User: Which surface does this minibinder cover on its target, a Tat pathway signal sequence domain protein from Rhodobacterales?

Target: MRLVGKGACALCVWMAGIASAQEEDLEGRIAVELNAVQTVEQACTLTFLITNGLGAAIDKAVYETVLFDTTGQVNRLTLFDFGTLPPARPRVRQFAVPDMACDRLGRILFNGAQTCDGSDLAEGVCGTALVPSSRTEIEVIG

Starting binder: NLAEELVEIFKEAYKELEKVEGLSKRDRAMEAFDIVFAAAFPFVESLPEELQREFIFKAGRILNKIQENPDGFEEILDSIKKLVEEFEKKR

Advisor: It covers several strands and nearby loops. Every structure and outcome here is a computational prediction, with no assay behind it.

On binder helix 2, F37 and F41 rest against target L49 and P90, while E31 and D34 form salt bridges with target R91, D34 also reaching R93. On helix 3, binder E49 pairs with target R135, and I56, F57, R61, L63 and N64 spread across target N35, Q38, R93 and Q94. Each step is compared with the current lead, initially this design.

User: What do E31D, V36A and F41M do?

Advisor: They are predicted to be severely damaging. In helix 2, they shorten the acid paired with target R91, trim a valine with no steady contact, and remove the ring over target L49 and P90. No reliable pose emerges, so the cause is unclear.

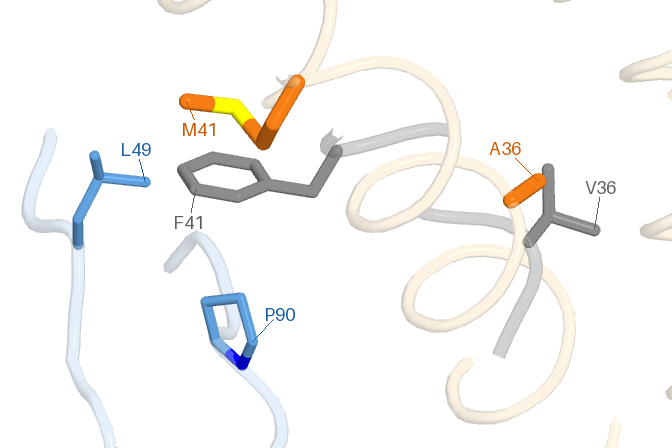
F41M and V36A are shown with target L49 and P90, with old side chains gray, new ones orange and target residues blue. The close-ups each come from a single predicted structure, whose polar contacts are dashed; the text counts only contacts that most of the models share.

User: And F37S, I56V and N64Q?

Advisor: This step is expected to reduce affinity sharply. The original side chains contact the target's L49 patch, N35 and Q94, respectively. Losing the large F37 ring is a plausible cause, but the variant cannot be placed confidently and the mutations come together.

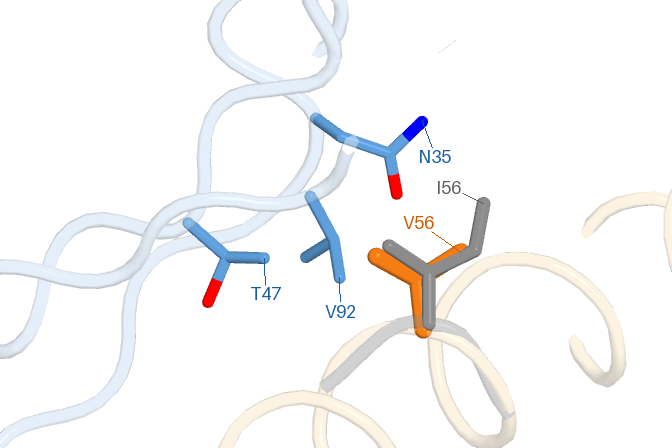
I56V is overlaid on the earlier pose beside target N35, T47 and V92.

User: What about E50K alone?

Advisor: It is predicted to be tolerated, with essentially no change, and is not kept. Neither side chain at this helix 3 position steadily contacts the target, which probably explains why reversing the charge matters so little.

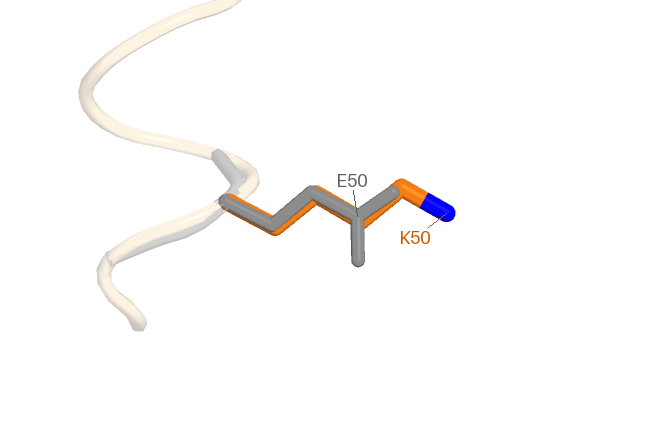
E50K is shown with the old binder laid onto the new pose and no target residue nearby.

User: How do D34E, I56Y and R61Y fare?

Advisor: The combination is computed to be unfavorable. It lengthens the acid bridging target R91 and R93 and puts bulky rings where the binder meets target N35 and Q94. Crowding is possible, but the pose is too uncertain to tell.

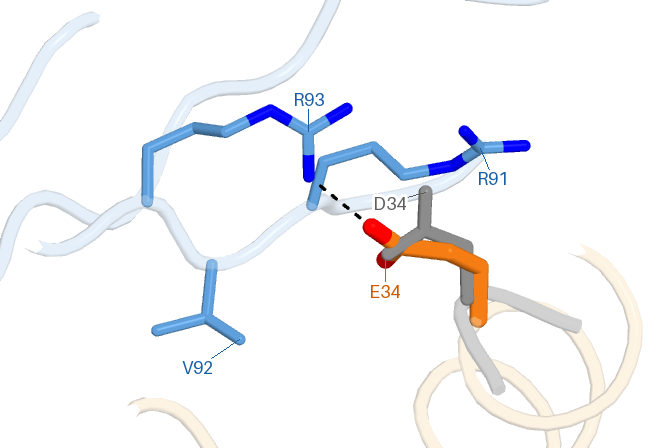
D34E appears with target R91, V92 and R93.

User: What happens with F37N?

Advisor: It is predicted to weaken binding greatly. Binder F37 lies against target L49, P90, R91 and V92, and with asparagine no dependable pose remains. Both small polar replacements tried here fare badly, suggesting that this patch needs a large hydrophobic partner.

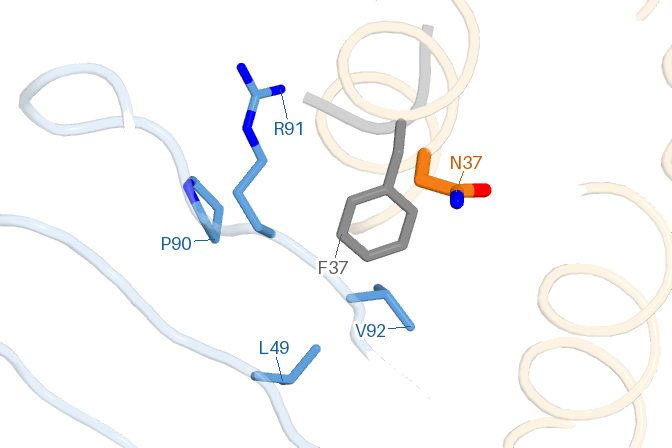
F37N is drawn with target L49, P90, R91 and V92.

User: And V36A and F41M with R61K?

Advisor: These are expected to reduce affinity. Binder position 36 still makes no steady contact, M41 only grazes target L49 and P90, and K61 loses most of the arginine's packing against target Q94. Looser packing at either site may be responsible. The starting design remains the current lead.

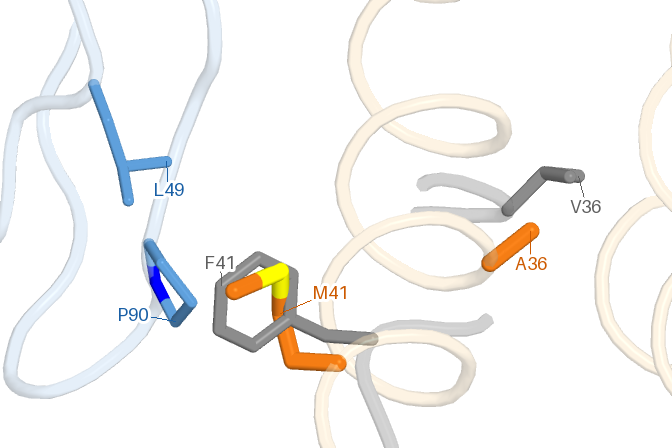
F41M and V36A appear alongside target L49 and P90.

User: What comes of R61Q, L63H and G72A?

Advisor: This step is predicted to be advantageous and becomes the current lead. Binder H63 keeps the leucine's packing against target R93 and adds a hydrogen bond to it. Q61 trades packing for a backbone hydrogen bond to target Q94, and binder N64 now bonds to that residue's backbone. A72, in a loop, has no steady contact. The new polar contacts may help, though this step isolates no mutation.

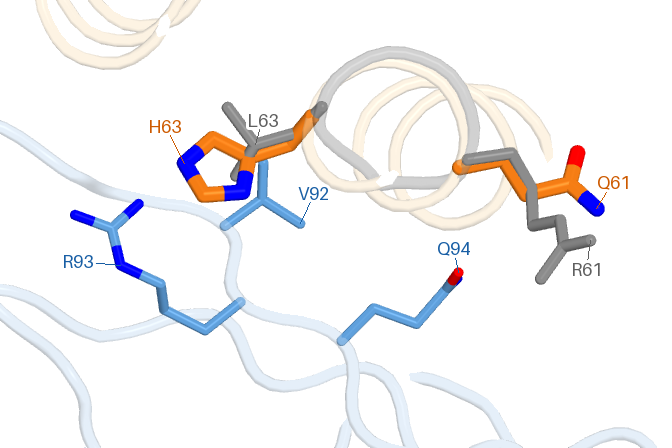
L63H and R61Q are shown with target V92, R93 and Q94.

User: What does H63A do?

Advisor: It is computed to be unfavorable. Alanine gives up both contacts with target R93 and merely brushes V92, while binder N64 loses its bond to the target Q94 backbone. Binder M30 now leans on R93, apparently without making up the loss.

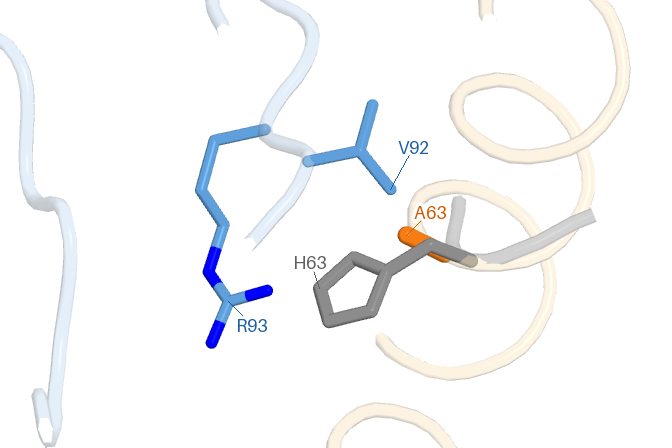
H63A is drawn beside target V92 and R93.

User: And I35E?

Advisor: This mutation is expected to enhance affinity and is carried forward. The helix 2 isoleucine scarcely reaches target R89, whereas glutamate forms salt bridges with both R89 and R91. Binder E31 exchanges its R91 salt bridge for a hydrogen bond to target T84. An acid seems well suited to this cluster of positive charge.

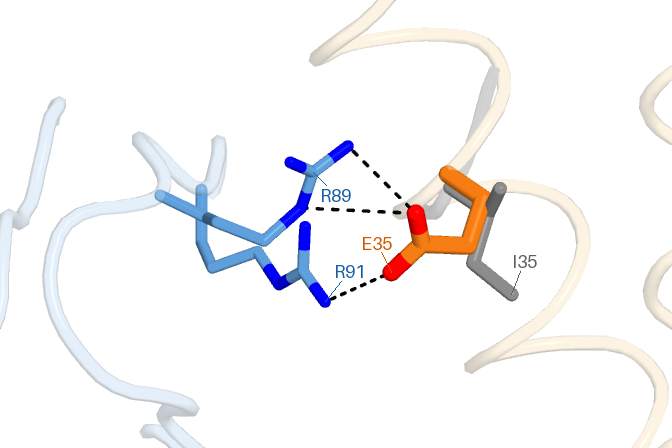
I35E appears with target R89 and R91.

User: How about I56L, Q61I and H63S?

Advisor: Together they are predicted to be highly damaging. They alter the binder's packing against target N35, its light touch on Q94 and its bond to R93. Losing histidine may contribute, as with H63A, but there is no trustworthy pose to inspect.

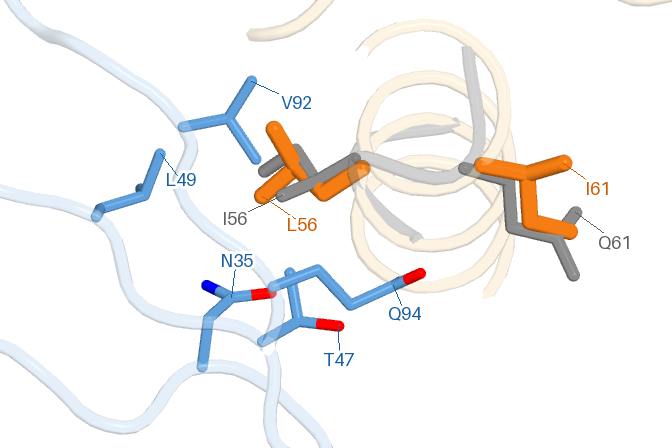
I56L and Q61I are overlaid on the earlier pose near target N35, T47, L49, V92 and Q94.

User: What if H63L restores the leucine?

Advisor: That is predicted to weaken binding substantially. Leucine still packs against target R93 but its side chain cannot hydrogen-bond. Binder N64 bonds to target Q94 without holding its backbone, and binder I56 gains contact with target V92. Taken with H63A, this suggests that histidine's polar ring supplies something packing alone does not.

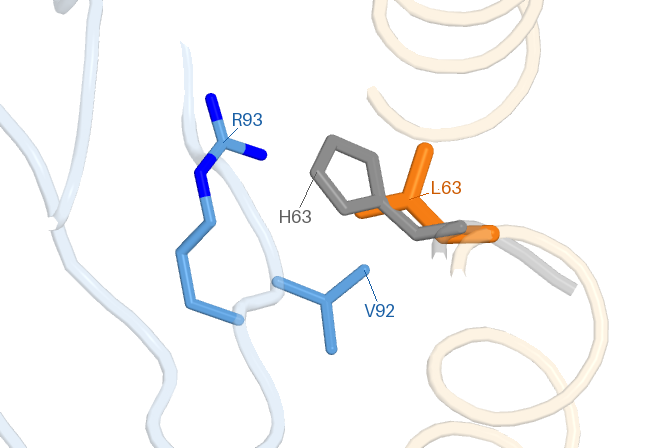
H63L is shown next to target V92 and R93.

User: What do E50K, R53Q and L77K give?

Advisor: The set is computed to be favorable, and all three enter the current lead. On helix 3, R53 hardly meets target N35, while Q53 hydrogen-bonds to its backbone. Binder positions 50 and 77, the latter on helix 4, have no steady contact before or after, and E31 loses its bond to target T84. Q53 is a plausible contributor, but is not tested alone.

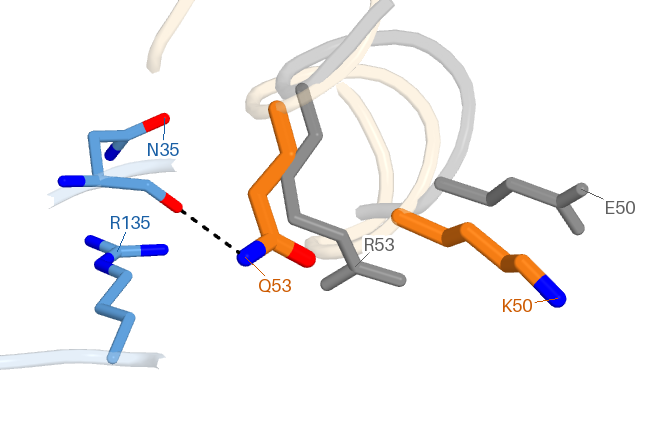
R53Q and E50K are drawn with target N35 and R135.

User: And D34E, A38S and Q61Y?

Advisor: They are expected to reduce affinity greatly. Binder E34 keeps the salt bridges to target R91 and R93 but loses a backbone hydrogen bond to R91. S38 replaces packing against target R89 with a bond to R91, and Y61 turns a faint contact with target Q94 into a backbone hydrogen bond. These exchanges do not readily explain so large a loss.

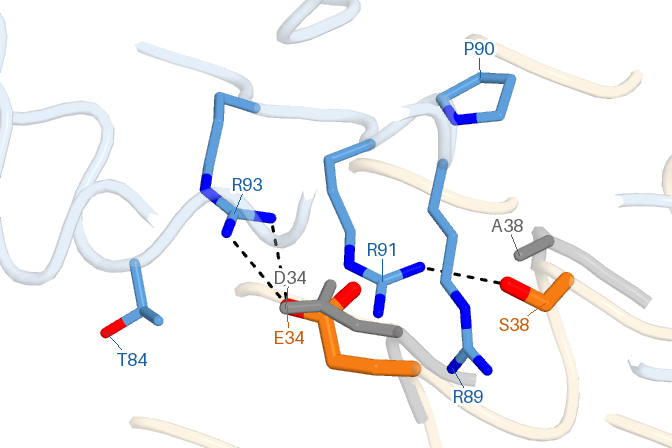
D34E and A38S appear among target T84, R89, P90, R91 and R93.

User: What about Q53S, I56F and F57W?

Advisor: This step is predicted to be damaging. Binder S53 bonds to target N35, though no longer to its backbone. F56 adds target L49 to its N35 contact, and W57 trades target T45 for V40 while keeping Q38 and Q94. Meanwhile, binder F37 and F41 lose L49, and A38 loses target R89. The larger rings may displace helix 2.

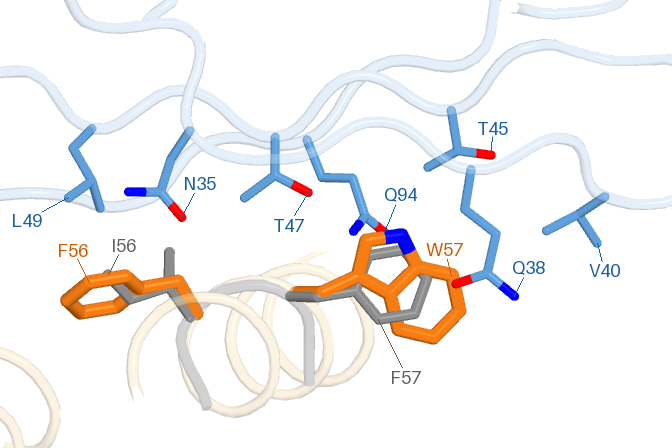
F57W and I56F are shown with target N35, Q38, V40, T45, L49 and Q94.

User: How does N64D fare?

Advisor: It is computed to be strongly unfavorable. Binder N64 hydrogen-bonds to the backbone of target Q94, which aspartate only skims. The side chains are similar in size, so the likely loss is the amide's ability to donate a hydrogen bond.

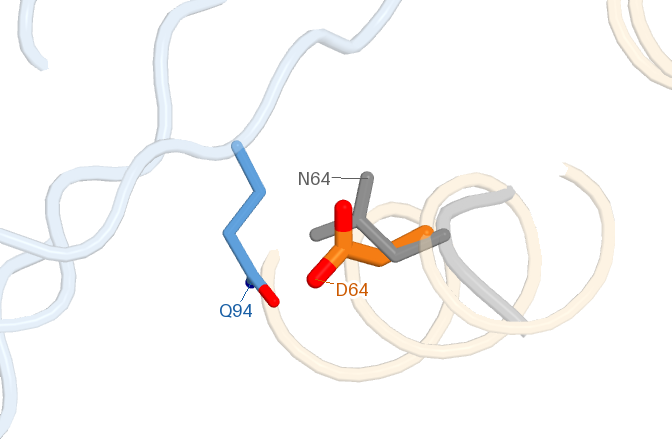
N64D is drawn beside target Q94.

User: And E31R, D34P and E35K?

Advisor: These are predicted to weaken binding severely, and the pose changes. Binder position 31 moves from the edge of target T84 to P98, P34 lies against target R76 and L77, and K35 has no steady contact. The salt bridges from binder D34 and E35 are gone. Charge repulsion and proline's disruption of the helix could both contribute.

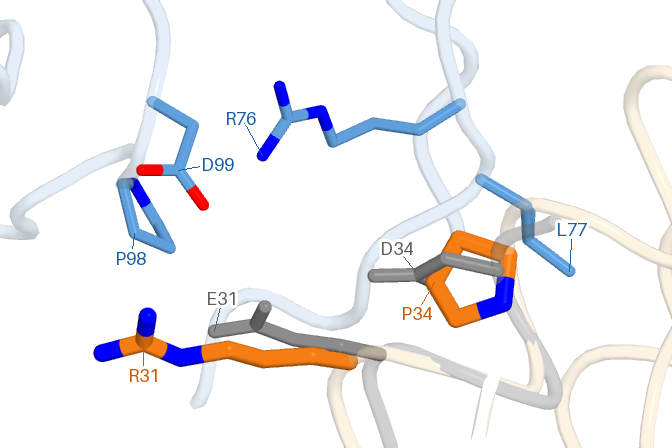
D34P and E31R appear with target R76, L77, P98 and D99, with the old binder laid onto the new pose.

User: Which design is best overall?

Advisor: The one carrying I35E, E50K, R53Q, R61Q, L63H, G72A and L77K. It is predicted to bind far better than the start, with a confidently modelled interface.

Final binder: NLAEELVEIFKEAYKELEKVEGLSKRDRAMEAFDEVFAAAFPFVESLPEKLQQEFIFKAGQIHNKIQENPDAFEEIKDSIKKLVEEFEKKR

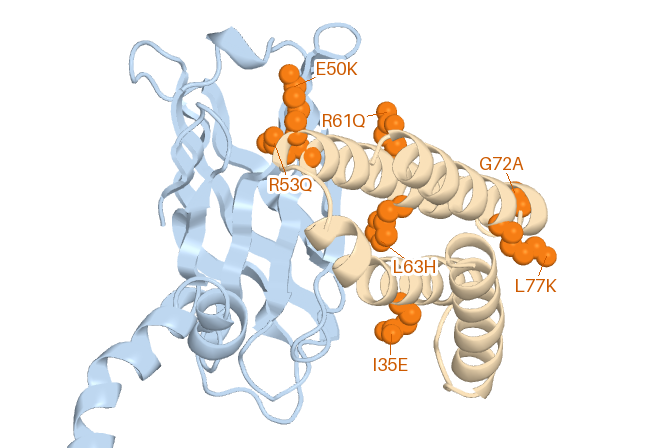
The final complex shows the target in pale blue, the binder in pale orange and the changed side chains as orange spheres.

User: What does this target want from a binder?

Advisor: On helix 2, the predictions favor acids, D34 and E35, facing target R89, R91 and R93, alongside aromatic F37 and F41 over target L49 and P90. Small A38 fits against R89.

On helix 3, they favor hydrogen-bonding side chains: H63 for target R93, N64 for the target Q94 backbone and, less certainly, Q53 for the target N35 backbone. Binder I56 and F57 supply packing, while E49 and Q52 engage target R135, although those two are never varied.

The predictions argue against a small polar residue at binder position 37, alanine or leucine at 63, and aspartate at 64. With evidence only from combined mutations, they also disfavor methionine at 41, larger rings at 56 and 57, and proline or positive charges in place of the helix 2 acids.